# Substitutions in a minibinder against a putative nickel-responsive regulator

The target is a putative nickel-responsive regulator from Alphaproteobacteria. Its site combines an exposed N-terminal strand with neighboring, largely hydrophobic helical surfaces. All structures and changes in binding described here are computed, not measured.

Target sequence: MQRVTVSLDLRIAPLFDAMLKEQGYQTRSEAVRDLVREAVETHHRNSTTEGECVANLAYVYSHSTRLLAQRLLDIKHQHHDLIVSSTQIILDHTSLFETVILKGPTLAVRALADLIRAERGVRFGSVNVVAVEPNGDHHTEGAHHHASKSHLSPLHG

Starting binder: GKFSMELTIRRDNGEVFVYTFIFDEDELFFELRKVAQIIAPFILEDDDDDDDDDIDVTITISAVN

The predicted pose of the binder on its target:
């Protein structure tokens, strides 16, 4: 990670810096680099970014924010190769619970889940990821199966 | 008060990824750790030395009103 730039609004800058000092960091960039190093080490210990997975992504958002629903749909369309299905449940007059089943390269699936969870107005986002082994390499006579396109494009986050 | 965090990841091949989060001020450290978890796969993706792992990260936090 070559360059880290942190730009803070005047209202949050003192809180950010106080939080960093409380955690033992001297600079904003040091804090970010250290947290990233910790996340990398944890990722190596628990799982890799290689291989295939199936995931369940769940979240809540407000229906009254039409622009939000459209942005979520645009994101799903842009990453359609990773989406198996999605289900919406109406909770009340404004709230929807949506669950999305994802399948593909683990890096791409995790990045898409994080992208959706990061959308402004998306709340209570959770993801459960299960590593799987691909079955698309097996040649089976009498039935035509196509390999997932995700096997060919693991480079996106 | 509520804040918006924008994470921009720039790879040396020209790819750019942008993430935006809304959070309350008491969630600041939790959100920063979440950002670090999003960054980590971009570093782990490459097997090469430092050259292919080179990314630029920009984090911008603004008040929401």
């Amino acid at each position: 990670m070559q360059r880290v730039t942190v730009s803070l609004d005047l209202r949050i800058a003192p809180l950010f810096d106080a939080m960093l000092k409380e955690q033992g960091y001297q600079t904003r960039s040091e804090a970010v680099r250290d947290l990233v190093r910790e996340a990398v080490e944890t990722h190596h210990r628990n799982s890799t970014t290689e291989g295939e997975c199936v995931a369940n992504l769940a979240y809540v958002y407000s229906h009254s924010t039409r622009l939000l629903a459209q942005r979520l749909l645009d994101i799903k369309h842009q990453h359609h190769d990773l989406i198996v299905s999605s289900t919406q449940i109406i909770l009340d007059h404004t709230s929807l619970f949506e669950t999305v089943i994802l399948k593909g390269p683990t890096l791409a699936v995790r990045a898409l889940a994080d992208l959706i969870r990061a959308e402004r107005g998306v709340r209570f986002g959770s993801v459960n990821v299960v590593a799987v082994e691909p079955n698309g390499d097996h040649h089976t006579e009498g039935a035509h199966h196509h390999a997932s396109k995700s096997h060919l494009s693991p480079l996106h986050g | 008060g509520k804040f918006s965090m924008e994470l921009t990841i720039r790879r040396d091949n020209g790819e750019v990824f942008v993430y935006t989060f809304i959070f309350d001020e008491d969630e600041l450290f939790f959100e920063l750790r979440k950002v670090a978890q999003i960054i980590a796969p971009f570093i782990l993706e490459d097997d090469d030395d430092d050259d292919d792992d080179d990314i630029d990260v920009t984090i911008t936090i603004s008040a929401v009103n």

The 65-residue binder pairs its third strand with target R3, T5 and S7 through backbone hydrogen bonds, while its helix lies against target F16, M19, L35, V36 and V40. Each mutant is compared with the parent sequence, the best design up to that point. Substitutions always refer to binder residues.

## Y19->I and T20->E

In the second strand, Y19 rests on target L115 and T20 grazes target E119. Modeling suggests that the mutant loses affinity. It has no reliable pose, so contacts cannot explain the loss.

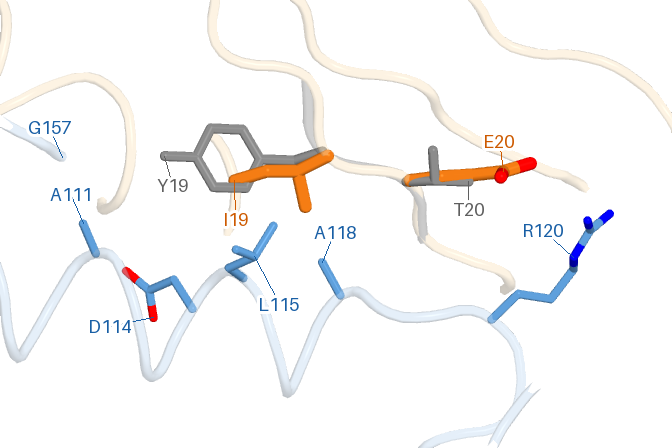
Y19->I and T20->E near target L115 and A118, with old side chains gray, new ones orange and target residues blue. In every panel, a dashed line is a polar contact in that particular model; the text goes by what most predictions agree on, which may be fewer bonds.

## R33->Y, A36->K and I38->A

Along the helix, R33 touches target L35 and forms a salt bridge with target E38, A36 sits against target L35 and V36, and I38 meets target D114. The mutant behaves as a severely compromised binder in the prediction. Its placement is uncertain, but a lost salt bridge and a lysine forced against hydrophobic residues are plausible causes.

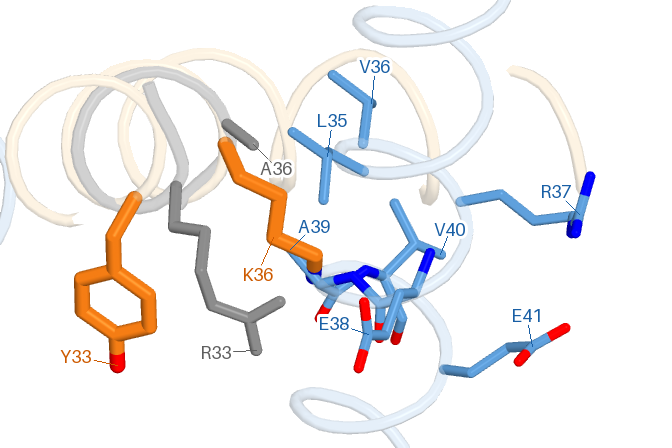
A36->K and R33->Y beside target L35, V36 and E38.

## F29->W and P41->K

Helix residue F29 contacts target M19, Q23 and L35, while P41 only brushes target T49 and L107. These substitutions may render the binder more potent, according to the model, and both are carried forward. W29 keeps the phenylalanine's partners and adds target Y25, whereas K41 has no lasting contact. The larger ring may fill the site better, and removing proline may steady the helix.

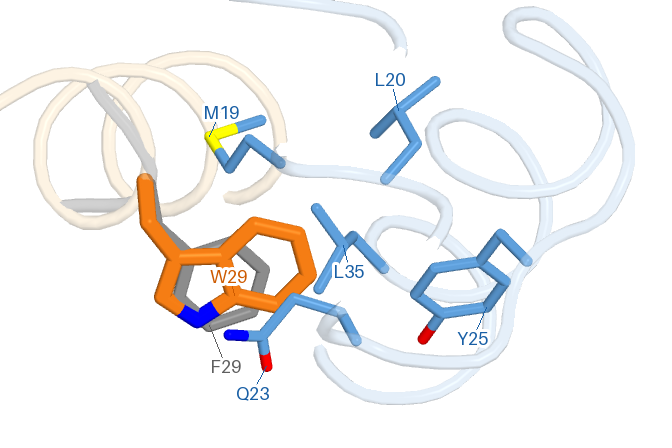
F29->W among target M19, Q23, Y25 and L35.

## E25->T and A36->D

Loop residue E25 lies on target L15, and A36 faces target L35 and V36. This mutant is predicted to fall far short of the parent sequence. No dependable pose emerges. Burying aspartate against aliphatic side chains is probably costly, although T25 may contribute.

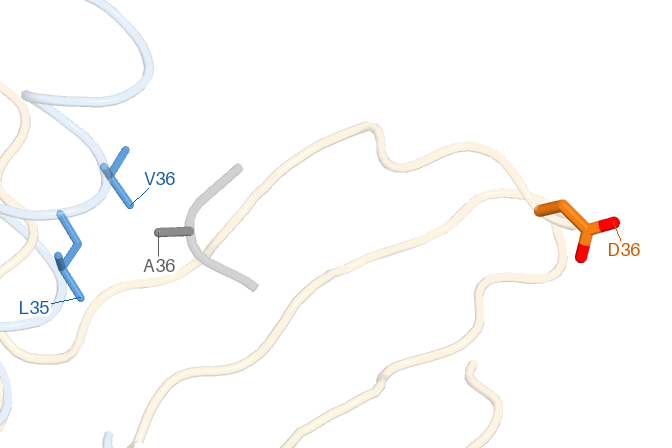
A36->D beside target L35 and V36.

## L28->Y and I59->M

Helix residue L28 packs against target F16 and M19. Strand residue I59 touches target V32 and pairs with the backbone of target T5 and S7. With both substitutions, the computed verdict is a large impairment. The model cannot place the binder reliably, perhaps because a bulkier or longer side chain disrupts close packing.

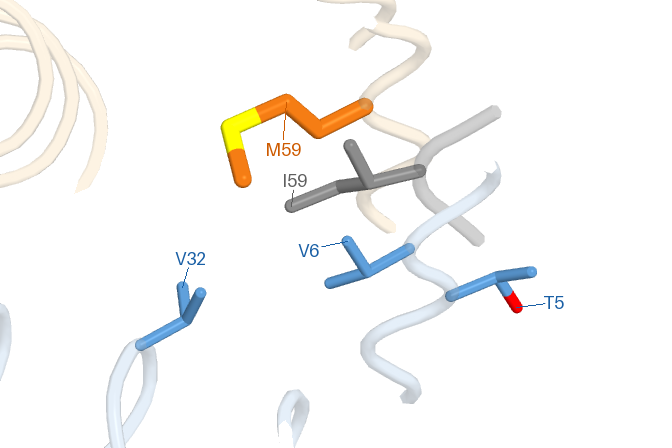
I59->M near target T5, V6 and V32.

## E25->D and I39->L

E25 contacts target L15, and helix residue I39 contacts target V36. Modeling suggests that the binder loses affinity. L39 still reaches target V36, but the shorter D25 scarcely meets target L15. W29 also loses target Y25 and R33 loses target L35, so small changes in shape may loosen the helix packing.

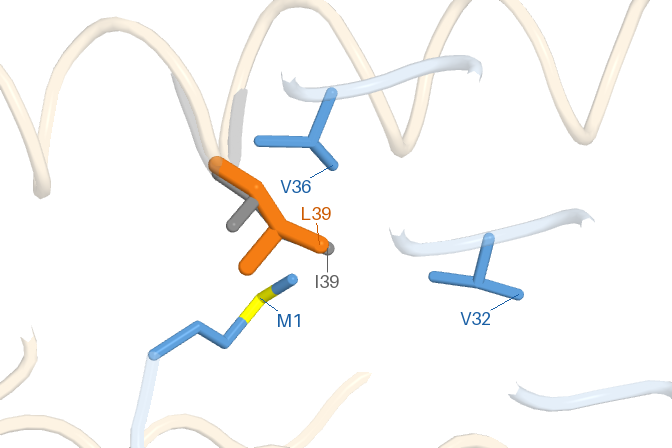
I39->L near target M1, V32 and V36.

## L32->F, I61->S and S62->N

Helix residue L32 touches target F16 and L35. I61 pairs with the target strand and packs against target L8, I12 and F16, while S62 grazes target D9. The mutant behaves in the model much like the parent sequence. The pose shifts: F32 adds target V32, S61 hydrogen-bonds to target R28, and N62 pairs with the backbone of target L8 and L10. These contacts may offset the lost isoleucine packing.

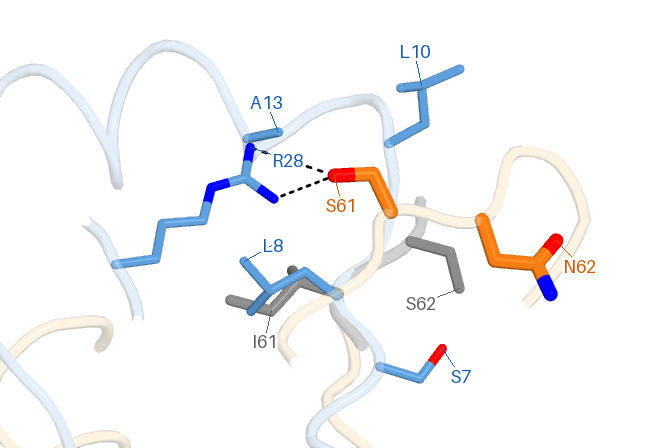
I61->S and S62->N near target L8, L10 and R28.

## L44->N, D52->R and A63->E

Helix residue L44 rests on target H43, loop residue D52 brushes target M1, and strand residue A63 lightly touches target D9 and R11. These substitutions may leave the binder equally potent, by prediction. N44 hydrogen-bonds to target H43 and H44, E63 forms a salt bridge with target R11, and R52 has no stable partner. The new polar bonds may only repay the cost of displacing water.

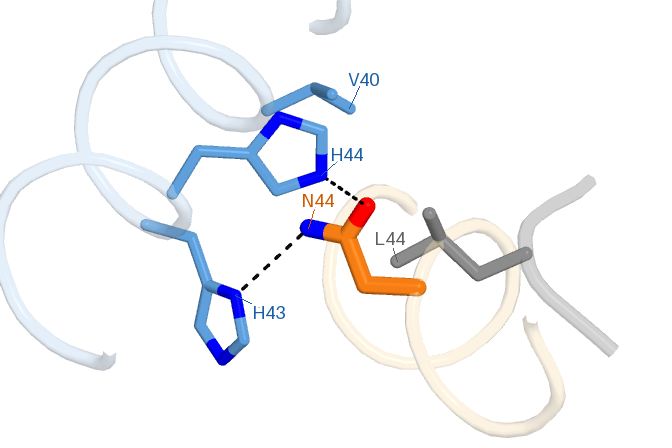
L44->N beside target V40, H43 and H44.

## L44->I and I55->L

L44 contacts target H43, while strand residue I55 touches target M1 and pairs with the backbone of target Q2. This mutant is predicted to outperform the parent sequence and replaces it. I44 reaches both V40 and H43 of the target, while L55 keeps the backbone bond but leaves target M1. The branched isoleucine may fit the helical surface better, though neither substitution is tested alone.

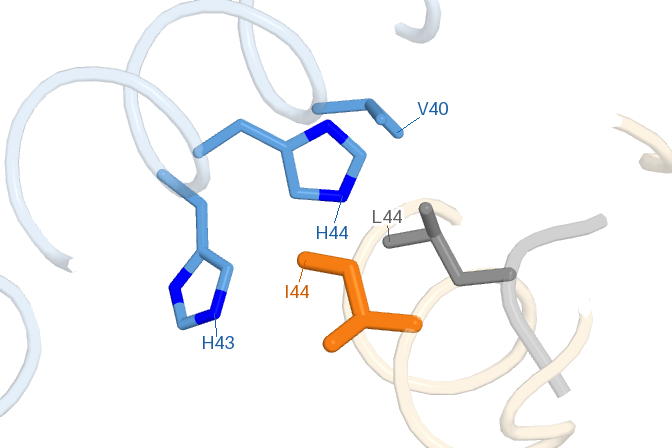
L44->I beside target V40, H43 and H44.

## F3->V, K34->Q and D47->E

F3, in the first strand, touches target I12, and helix residues K34 and D47 have no consistent partners. The computed verdict is improvement, and all three substitutions are kept. V3 retains target I12, Q34 stays free, and the longer E47 hydrogen-bonds to target H44. S62 and A63 settle against target D9 and I12, possibly because valine leaves more room. Together these gains may outweigh losses elsewhere, including the salt bridge from R33 to target E38.

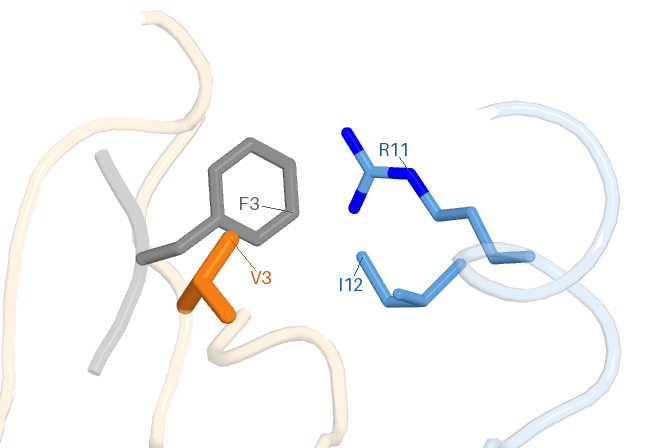
F3->V near target R11 and I12.

## D12->K and D54->V

Of these loop residues, D12 makes no sustained contact and D54 touches target Q2. Modeling suggests that the binder retains its affinity. K12 stays free, while V54 packs against target M1 and bonds to its backbone. Contacts at this probably flexible terminus seem to add little.

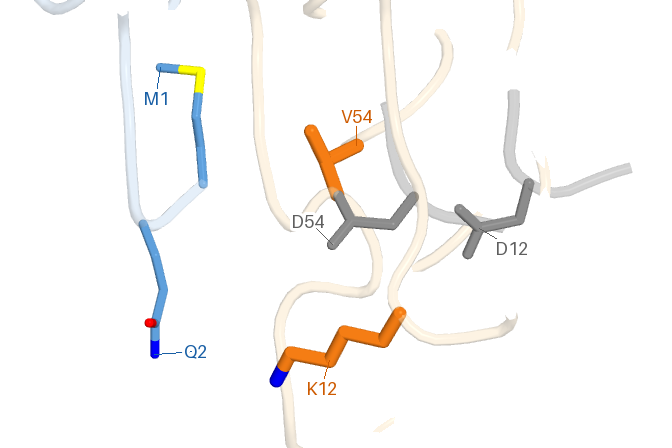
D54->V and D12->K, with target M1 and Q2.

## D54->V, D56->E and S62->K

D54 touches target Q2. In the third strand, D56 forms a salt bridge with target R3 and S62 meets target D9. The mutant behaves as an equivalent binder in the prediction. V54 contacts target M1 and Q2, E56 preserves the salt bridge, and K62 stays on target D9. Either acidic side chain appears to suit the arginine.

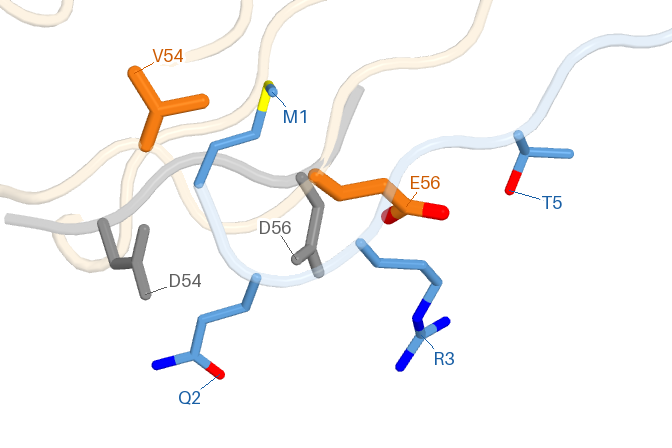
D54->V and D56->E along target M1, Q2, R3 and T5.

## I39->Q, V57->L and A63->G

I39 lies on target V36, and strand residue V57 touches target M1 while pairing with target R3 and T5. A63 contacts target D9, R11 and I12. These substitutions may render the binder far less potent, the model indicates. Q39 keeps target V36 and adds target Q2, L57 trades target M1 for V4, and G63 retains only its backbone bond to target D9. A polar amide in a hydrophobic patch, a bulkier strand residue and the missing methyl group could each contribute.

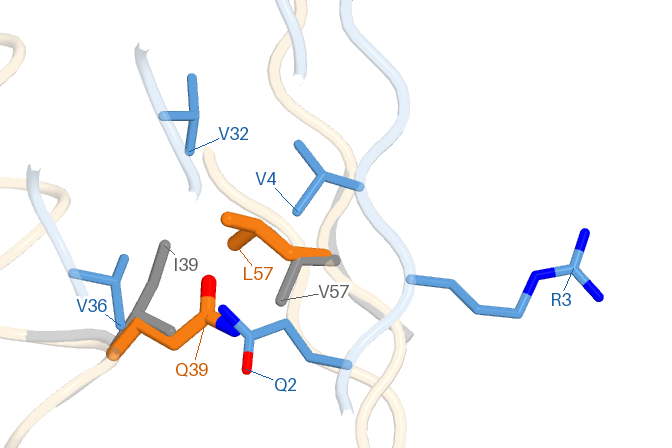
V57->L and I39->Q near target Q2, V4 and V36.

## F23->S and D49->K

Neither strand residue F23 nor loop residue D49 holds a contact with the target in the parent sequence. This mutant is predicted to match it. S23 and K49 also remain free, which may explain the tolerance despite minor packing changes elsewhere.

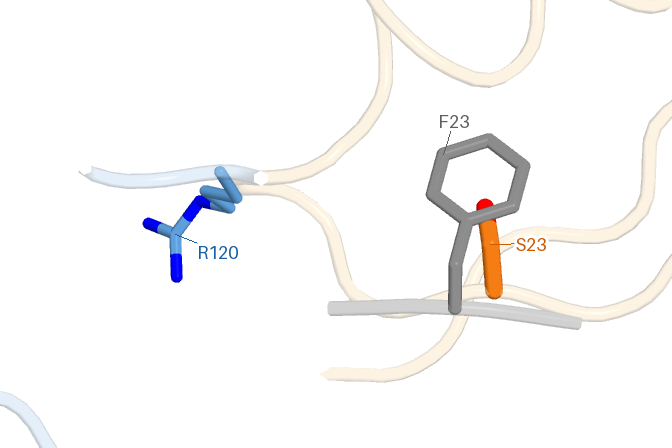
F23->S near target R120.

## V35->A and D54->V

Helix residue V35 has no regular partner, and D54 touches target Q2. The computed verdict is essentially no change. A35 stays off the target and V54 keeps the same contact, again suggesting that position 54 needs no charge.

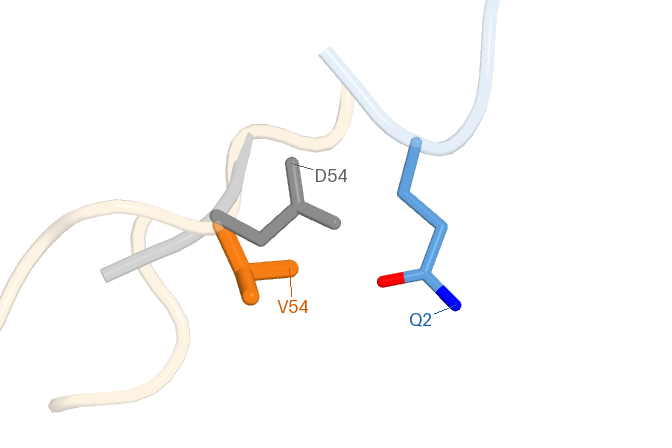
D54->V beside target Q2.

## W29->F, A36->M and D54->T

W29 contacts target M19, Q23, Y25 and L35, A36 faces target L35 and V36, and D54 touches target Q2. Modeling suggests that the binder loses affinity. F29 keeps the tryptophan's partners, M36 extends to target V32, and T54 only skims target M1. The pose shifts and I39 loses target V36, so methionine may be too large here, although the other substitutions could share responsibility.

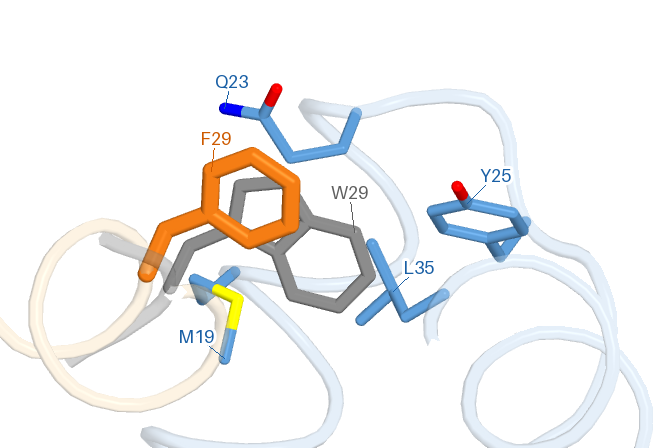
W29->F among target M19, Q23, Y25 and L35.

## V18->T and I38->V

Strand residue V18 and helix residue I38 lack persistent target contacts in the parent sequence. The mutant behaves as an equivalent binder in the model. T18 and V38 also stay clear of the target, which probably explains the small effect, although V3 loses target I12.

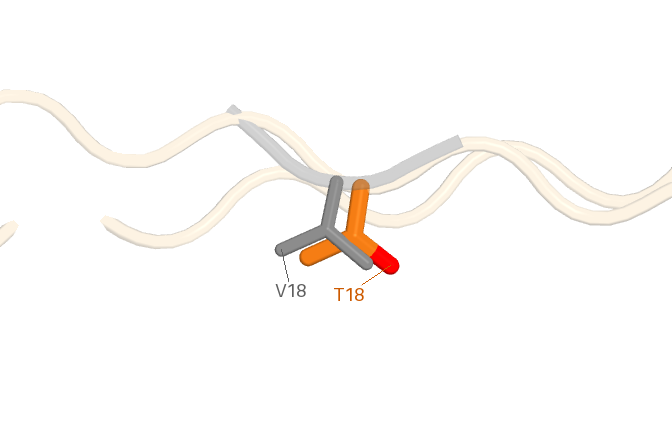
V18->T, with no target residue close enough to be drawn.

## What the target wants from a binder

The best design carries F3->V, F29->W, K34->Q, P41->K, L44->I, D47->E and I55->L. It is predicted to bind far better than the starting binder, with a confidently modeled interface.

Final binder: GKVSMELTIRRDNGEVFVYTFIFDEDELWFELRQVAQIIAKFIIEDEDDDDDDDLDVTITISAVN

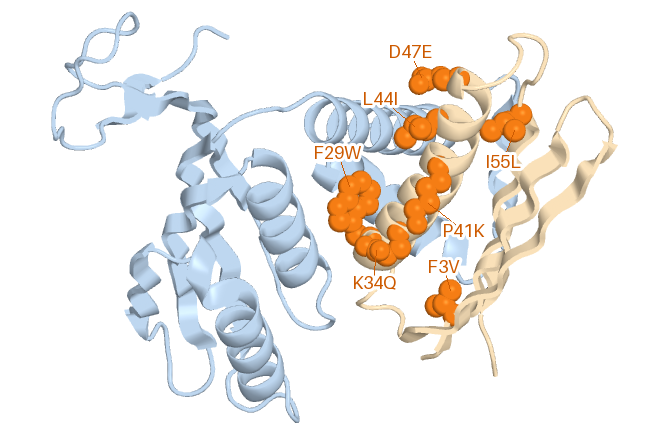
The final complex, with the target pale blue, the binder pale orange and side chains that differ from the start as orange spheres.

The predictions favor a binder strand, from position 55 to 63, whose backbone pairs with the target between Q2 and D9. Its aliphatic V57, I59 and I61 supply packing, and an acidic residue at 56 meets target R3.

They also favor a closely fitting hydrophobic helix face: L28 and L32 against target F16, a large aromatic residue at 29 near target M19 and Y25, alanine at 36, and isoleucines at 39 and 44 against target V36 and V40. Glutamates line the rim, with E25 meeting target R11, E27 and E31 meeting target R120, and E47 meeting target H44. Binder positions 12, 49, 54 and 62 appear permissive.

The predictions most consistently disfavor charge or bulk at binder position 36. Mutants that alter E25, L28, I39, V57 or I59, or place glycine at 63, also fare worse. Because these substitutions always occur in combination, their individual effects remain inferred.